# Nanobody mutations at the surface of FosA

The target was the glutathione transferase FosA from Chlorobiaceae.

Target sequence: MRRPKLTGINQITLRVNDMRVAEEFYVELLGFHVDRRAGANIVYLRINSDLLVLVKAETPGMAESRDIRVDHFGFRLSTDVEVDDAAAFLEDQGVHMVTRPANRREGRAFFVMDPDGNLVEFYSMKSRGSEAPQEIDTTSAARQAAEVRKSLSSESEQPKPRRSRK

The starting binder was a 116-residue nanobody (VHH): QVQLVESGGGLVRTGGSLRLSCAASGSTDYFLSYKWYRQAPGLQREWIATIRYSGRNVYASSVEGRFTGSRENEETVYLYLNNLEPEDTAVYYCEVRDSDTGQTYWGQGTQVTVSS

This is the structural model for those sequences.
Amino acid sequence: MRRPKLTGINQITLRVNDMRVAEEFYVELLGFHVDRRAGANIVYLRINSDLLVLVKAETPGMAESRDIRVDHFGFRLSTDVEVDDAAAFLEDQGVHMVTRPANRREGRAFFVMDPDGNLVEFYSMKSRGSEAPQEIDTTSAARQAAEVRKSLSSESEQPKPRRSRK
Amino acid sequence: QVQLVESGGGLVRTGGSLRLSCAASGSTDYFLSYKWYRQAPGLQREWIATIRYSGRNVYASSVEGRFTGSRENEETVYLYLNNLEPEDTAVYYCEVRDSDTGQTYWGQGTQVTVSS
């Protein structure tokens, strides 16, 4: 038996246009802690065992749904109430709300756009004894994200993929 | 080693305007957002504005439309107080959090007094 003993998906690395703008979003608004820096172009952010690495992009750009193999990523909250509270907080802080909290089969979710145009999901799961993955409609989540991205492309039809943040 | 110093407070008539300044000294490389608070006599300290590195500032509803913040650089932010009312009388504080260390710094405050 040679299968690796994985313990989870604990890291993602993002390419960002402006390191300080990205830190404003992830550190100040979302509460990540700076774990360490590698020069001016890489910062390692952490919440618990999860690592979010920011790497300064060599050229300015925005995430585009057509060229992306990662459709979106998400942060889980413990309860539906915490999802609603997070949405209210982020909206109050001027974050680009793409959707507001809504129920779906597996729980409650909303989407925002980060400063670099990544779709970021905030969600809760109906997690008691029924957190089993088979109750999660991943097709629904993927469809929802696709609709959100289509809406964003229509809304931001101005600068091309190399455009800077508004 | 880091110090914040507010300035620009004073006595002004109702309807008047002031510009408050918050100047940071020391290592400021990781100062992103500056926050303005105020504390009227006998009341709790109240958040009123966040002056963000990105320039996308946010304001408490009690001051939105009347107060405007701006960022000059990593070390200095302003708060423009317009159409002042006696209820705006308070000590105004700035605060910044070092995003690298998580350490929070406060200024000593500057008094704003609005007379009728």
């Amino acid at each position: 038996m040679r299968r690796p003993k994985l313990t989870g998906i604990n890291q993602i690395t993002l390419r960002v246009n402006d390191m300080r703008v990205a830190e404003e979003f992830y550190v100040e608004l979302l509460g990540f802690h700076v774990d360490r820096r590698a020069g001016a172009n890489i910062v390692y952010l952490r919440i618990n065992s999860d690592l979010l690495v920011l790497v300064k992009a060599e050229t300015p750009g925005m995430a585009e749904s057509r060229d992306i193999r990662v459709d979106h990523f998400g942060f889980r909250l413990s309860t539906d109430v915490e999802v609603d509270d997070a949405a209210a907080f982020l909206e109050d802080q001027g974050v680009h709300m793409v959707t507001r909290p809504a129920n779906r089969r597996e729980g409650r979710a909303f989407f925002v756009m980060d400063p670099d145009g990544n779709l970021v999901e905030f969600y809760s799961m109906k997690s008691r004894g029924s957190e089993a993955p088979q109750e999660i409609d991943t097709t629904s989540a993927a469809r929802q994200a696709a609709e959100v991205r289509k809406s964003l492309s229509s809304e931001s039809e101005q600068p091309k993929p190399r455009r800077s943040r508004k | 080693q880091v110090q914040l110093v507010e300035s620009g407070g004073g006595l002004v008539r109702t309807g008047g305007s002031l510009r408050l300044s918050c100047a940071a000294s020391g290592s400021t490389d990781y100062f992103l957002s500056y926050k303005w608070y105020r504390q009227a006599p006998g009341l709790q300290r109240e958040w009123i504005a966040t002056i963000r590195y990105s320039g996308r500032n946010v304001y408490a509803s009690s001051v939105e439309g009347r107060f405007t913040g701006s960022r000059e650089n990593e070390e200095t932010v302003y708060l423009y107080l317009n159409n002042l009312e006696p209820e705006d009388t308070a000590v105004y504080y700035c605060e910044v959090r070092d995003s690298d260390t998580g350490q929070t710094y406060w200024g000593q405050g500057t008094q704003v007094t609005v007379s009728s």

Numbering runs sequentially along each chain and follows no antibody scheme. All structures and binding effects were computed, and none was measured.

The site on FosA centred on a helix carrying R20, V21 and the acidic E23, E24 and E28, together with R37 on a strand and Q93 on a second helix. In the starting model, the nanobody's CDR1 lay against target R20, E23, E28 and R37, CDR2 met R20, V21, E24 and Q93, and CDR3 reached E23 and R37. Each candidate was made from, and compared with, the best design up to that point, called the working design.

## S54->K

The S54->K candidate's affinity for FosA was estimated to be close to that of the starting design. In CDR2, serine had made both backbone and side-chain hydrogen bonds to target E24. Lysine gave these up and rested against target V21, while binder S99 lost its hydrogen bond to target E23. The new packing may have offset those losses. The mutation was not kept.

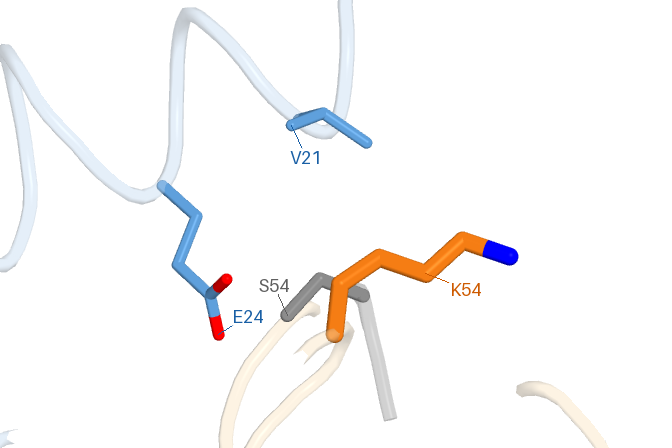
S54->K beside target V21 and E24, with the old side chain in gray, the new one in orange and target residues in blue. In every panel, a dashed line is a polar contact in that particular model; some don't hold up in repeat predictions, and the text doesn't count them.

## F31->L and R56->N

When F31->L and R56->N were introduced, the predicted complex was tighter. CDR1 position 31 had no stable contact with FosA before or after. In CDR2, R56 had only grazed the target's loop residue G94, whereas asparagine hydrogen-bonded to its backbone. The pose also shifted, bringing binder S54 against target V21 and breaking the salt bridge from binder R52 to target E24. The new hydrogen bond may have helped, but neither mutation was tested alone. Both entered the working design.

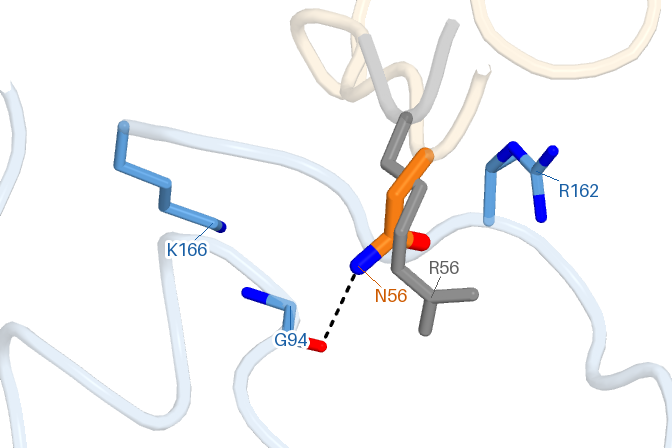
R56->N with target G94, R162 and K166.

## R52->I

There was reason to expect that R52->I made binding far weaker. This CDR2 arginine had lain against target E24 and hydrogen-bonded to both the backbone and side chain of target Q93. The candidate could not be placed reliably on FosA, so its contacts were unknown, although a short, branched hydrocarbon could supply neither hydrogen bond. R52 stayed.

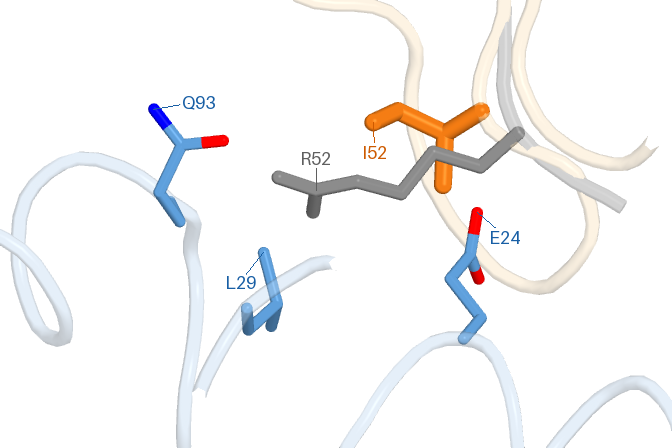
R52->I with target E24, L29 and Q93.

## R52->N

With R52->N, modelled binding was weaker than in the working design. Asparagine still touched target E24 but made neither hydrogen bond to Q93, probably because it was too short. Elsewhere, target E28 gained a salt bridge with binder R97 and lost a hydrogen bond with binder S33. The mutation was dropped.

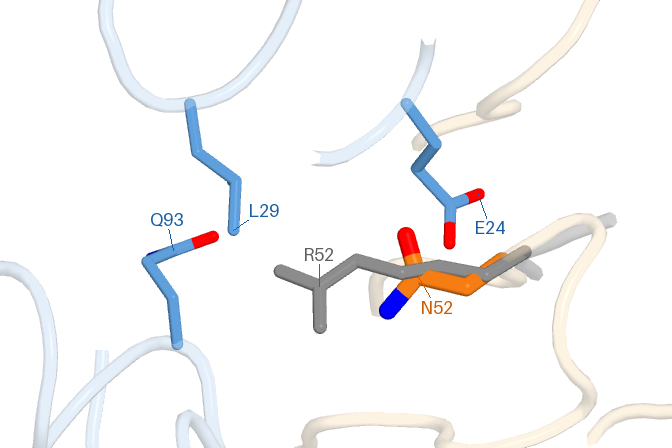
R52->N with target E24, L29 and Q93.

## Y30->W and L32->Q

Together, Y30->W and L32->Q were predicted to be highly detrimental to binding. In CDR1, Y30 had rested on target R37, and L32 had lain across target R20, E23, E24 and E28. No dependable pose emerged for the candidate. A bulkier ring or the loss of leucine's nonpolar surface could have been responsible, but the effects could not be separated. Neither mutation was kept.

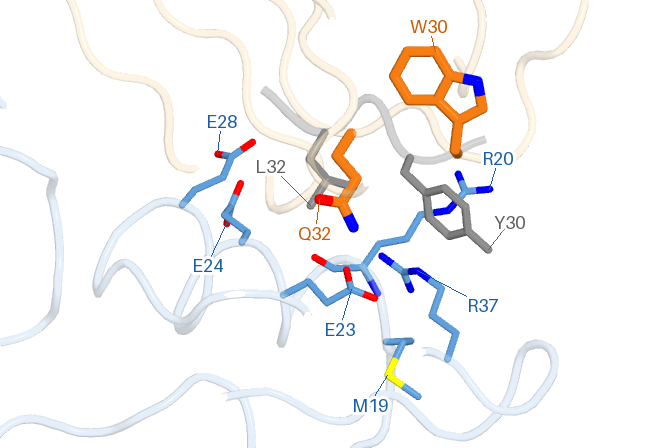
Y30->W and L32->Q with target M19, R20, E23, E24, E28 and R37.

## V58->L

The V58->L candidate's affinity was estimated to be higher than that of the working design. Both side chains at this CDR2 position packed against target Q93, so the contacts alone did not explain the gain. Leucine's extra reach may have given a closer fit. L58 was carried forward.

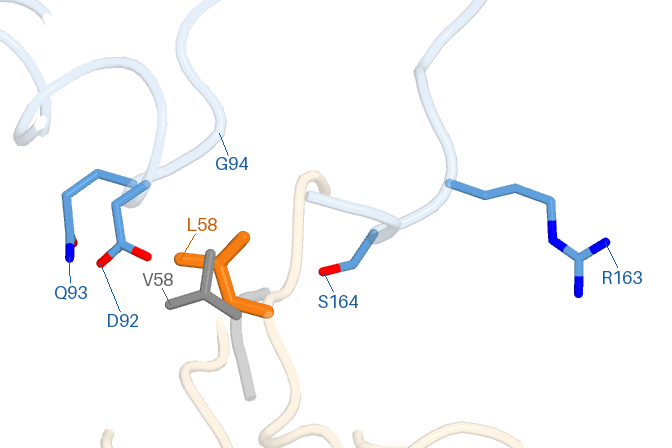
V58->L with target D92, Q93, G94, R163 and S164.

## Y30->L

When Y30->L was introduced, the modelled complex was far weaker. Leucine still met target R37, but binder S99 lost its hydrogen bond to target E23, and binder E64 lost a salt bridge to target R165. A flat aromatic ring can lie along arginine's guanidinium group, which may be why leucine was a poor substitute. Y30 was retained.

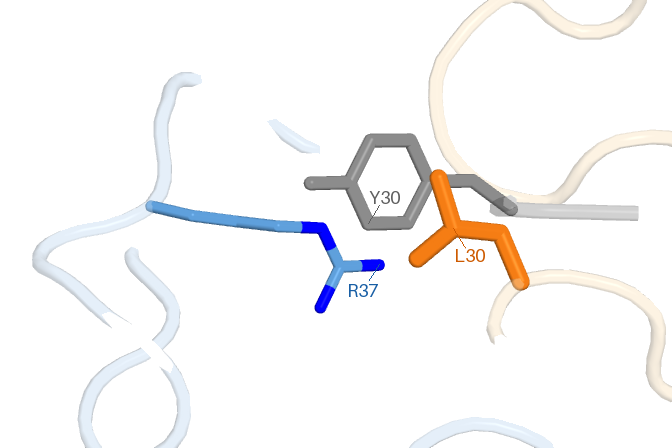
Y30->L beside target R37.

## S33->Y and D100->L

S33->Y with D100->L was expected to make binding much weaker. In CDR1, S33 had hydrogen-bonded to target E24 and E28, and in CDR3, D100 had formed a salt bridge with target R37. The candidate's position on FosA was uncertain. Tyrosine may have crowded the glutamates, and leucine could not pair with arginine's charge, but the loss could not be assigned to either alone. Both were discarded.

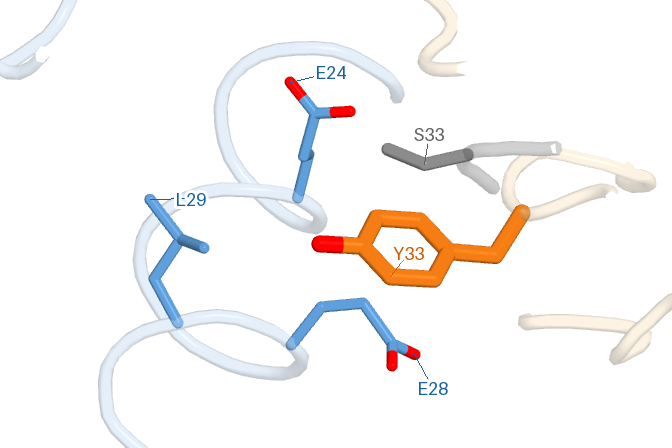
S33->Y with target E24, E28 and L29.

## Y53->E

In the Y53->E candidate, predicted binding was far weaker than in the working design. The CDR2 tyrosine had packed against target R20 and E24 and hydrogen-bonded to R20. Glutamate kept the backbone hydrogen bond to E24, touched R20 and V21, and formed a salt bridge with R20.

However, it also sat near the negative target D18, while binder R71 came close to the positive target R20 and the salt bridge from binder E64 to target R165 disappeared. Repulsion and the missing ring plausibly outweighed the new ion pair. Y53 stayed.

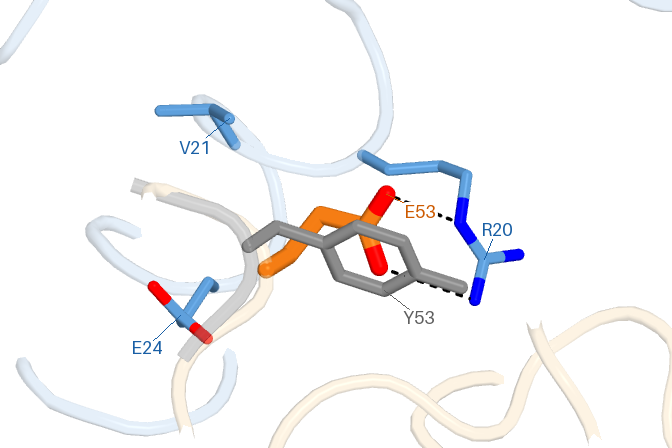
Y53->E with target R20, V21 and E24.

## L58->N

L58->N was predicted to be detrimental to binding. Asparagine remained against target Q93 and added a hydrogen bond to the backbone of target D92. Binder S54 gained a hydrogen bond to target E24, while binder S99 lost its own to target E23. The new bonds may not have repaid the cost of stripping water from an amide. The working design kept leucine.

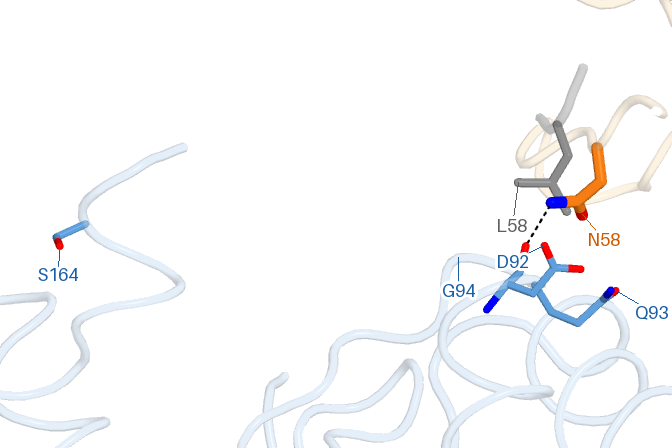
L58->N with target D92, Q93, G94 and S164.

## R52->Q

The R52->Q candidate's affinity was estimated to be lower than that of the working design. Glutamine preserved the packing against target E24 and the hydrogen bond to the Q93 backbone, but lost the one to the Q93 side chain. Binder S54 gained a hydrogen bond to E24. Taken with isoleucine and asparagine, this suggested that arginine's reach, hydrogen-bond donors and positive charge suited this acidic surface. R52 remained.

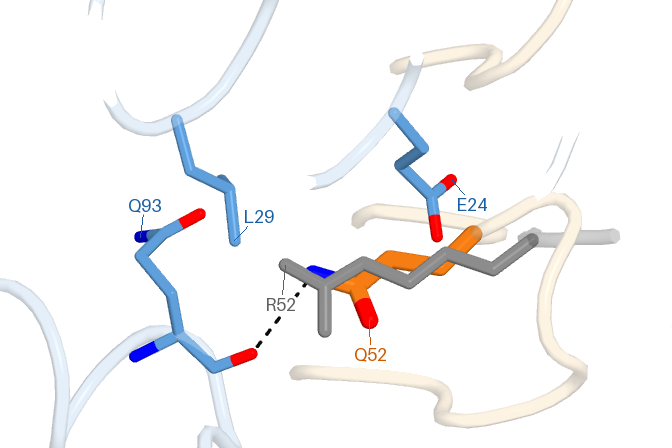
R52->Q with target E24, L29 and Q93.

## Y53->K

With Y53->K in place, the computed complex was far weaker. No reliable pose showed what replaced tyrosine's contacts with target R20 and E24. Lysine might have been repelled by R20, but since both charges had fared badly here, losing the ring was the simpler shared explanation. The mutation was dropped.

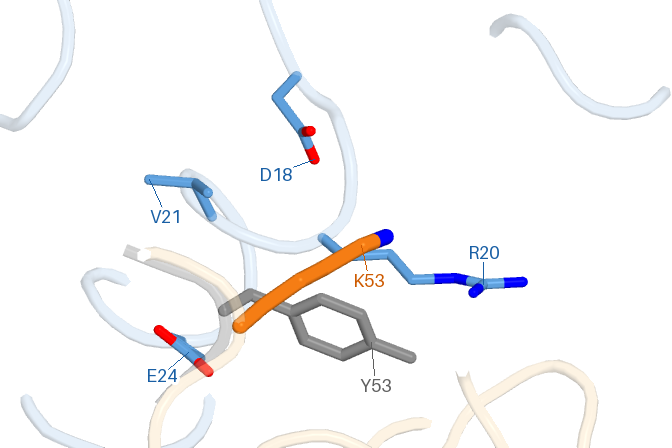
Y53->K laid onto the working design's pose, with target D18, R20, V21 and E24.

## S33->D

There was reason to expect that S33->D weakened binding. Serine's hydrogen bonds to target E24 and E28 gave way to a carboxylate pressed against E24, an arrangement likely to be repulsive. Binder R52 also lost a hydrogen bond to target Q93, and binder E64 its salt bridge to target R165. New links from binder S54 to E24 and binder R97 to E28 apparently did not compensate. S33 was retained.

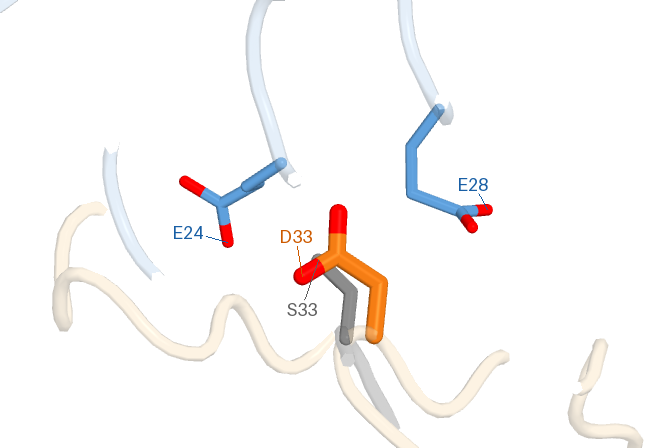
S33->D with target E24 and E28.

## L58->Y

In the L58->Y candidate, modelled binding was much weaker than in the working design. Tyrosine exchanged leucine's packing against target Q93 for a hydrogen bond to it, and binder S54 gained one to target E24. As with asparagine, extra hydrogen bonds brought no net benefit, suggesting that a nonpolar fit of the right size mattered more. L58 stayed.

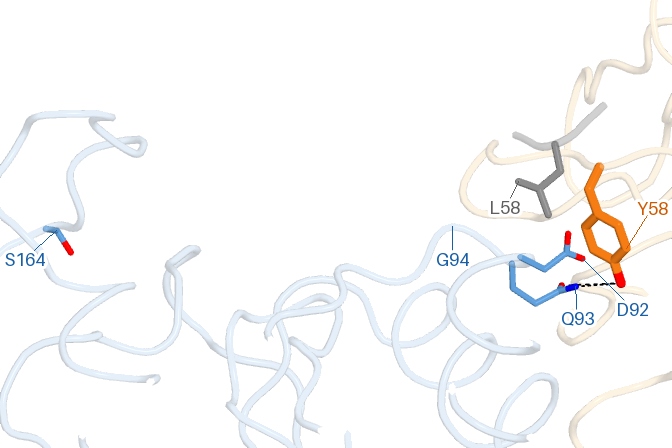
L58->Y with target D92, Q93, G94 and S164.

## L32->W

L32->W was computed to be strongly detrimental to binding. Leucine had covered target E23, E24 and E28, whereas tryptophan lay against V27 and E28. Binder S99 also lost its hydrogen bond to E23. The large ring probably could not fit where leucine had nestled among the glutamates' carbon chains. The mutation was not kept.

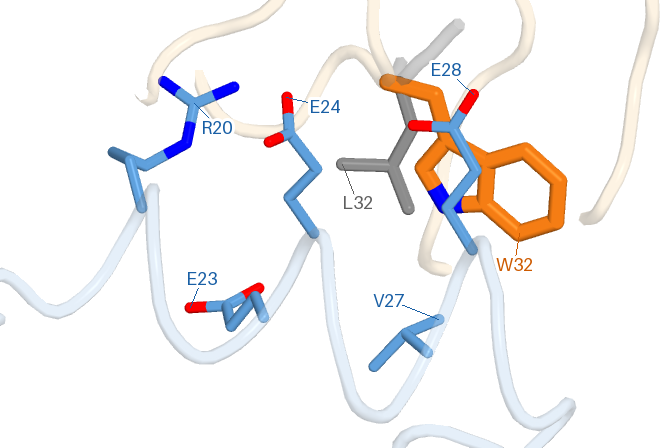
L32->W with target R20, E23, E24, V27 and E28.

## R97->F

The R97->F candidate's affinity was estimated to exceed that of the working design. This CDR3 arginine had made no lasting contact in the working design, while phenylalanine settled against target V27 and E28. Binder S54 gained a hydrogen bond to target E24, although binder R52 lost its bond to the target Q93 side chain and binder E64 its salt bridge to target R165. Covering the nonpolar V27 plausibly outweighed those losses. F97 was carried forward.

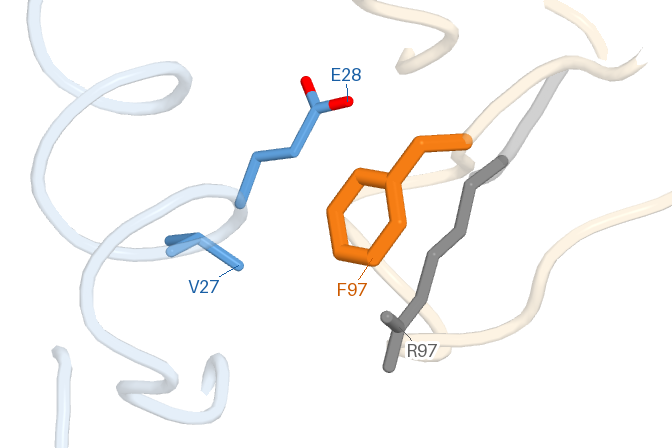
R97->F with target V27 and E28.

## The final design: F31->L, R56->N, V58->L and R97->F

The best design combined these four mutations: QVQLVESGGGLVRTGGSLRLSCAASGSTDYLLSYKWYRQAPGLQREWIATIRYSGNNLYASSVEGRFTGSRENEETVYLYLNNLEPEDTAVYYCEVFDSDTGQTYWGQGTQVTVSS

It was predicted to bind far better than the starting nanobody, with moderate confidence in the modelled interface. That model also included a salt bridge between the binder's framework residue E74 and target R20.

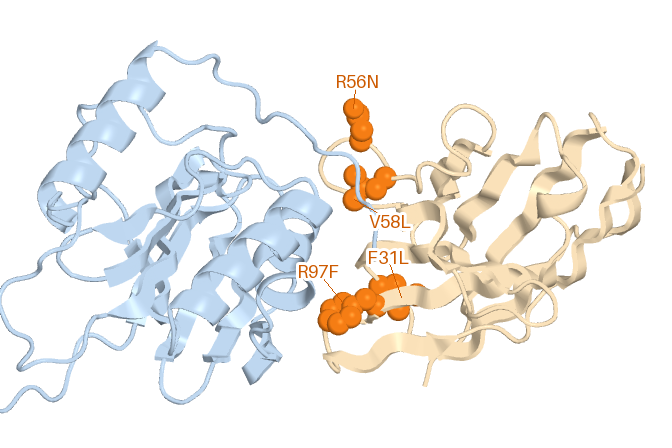
The final complex, with FosA in pale blue, the nanobody in pale orange and the side chains that differ from the start as orange spheres.

## What FosA wanted from a binder

The predictions favored well-fitted packing, even on this highly charged site. On the binder, that meant tyrosine at 30 against target R37, leucine at 32 along the acidic helix, tyrosine at 53 against target R20 and E24, leucine at 58 against target Q93, and phenylalanine at 97 over target V27 and E28.

Among polar residues, they favored a small hydrogen-bond donor, serine, at binder position 33 facing target E28, and a long arginine at 52 reaching target Q93. Binder S54, S99 and D100 supplied further links to target E24, E23 and R37, although S54 could be exchanged for lysine with little predicted change and the other two were never tested alone. Binder L31 and N56 were supported only as a pair.

The predictions argued against placing acidic side chains near target D18 or E24, removing the rings at binder positions 30 and 53, shortening 52, and putting large aromatics at 32 or 58. A new hydrogen bond or salt bridge did not make up for losing a side chain that already fitted.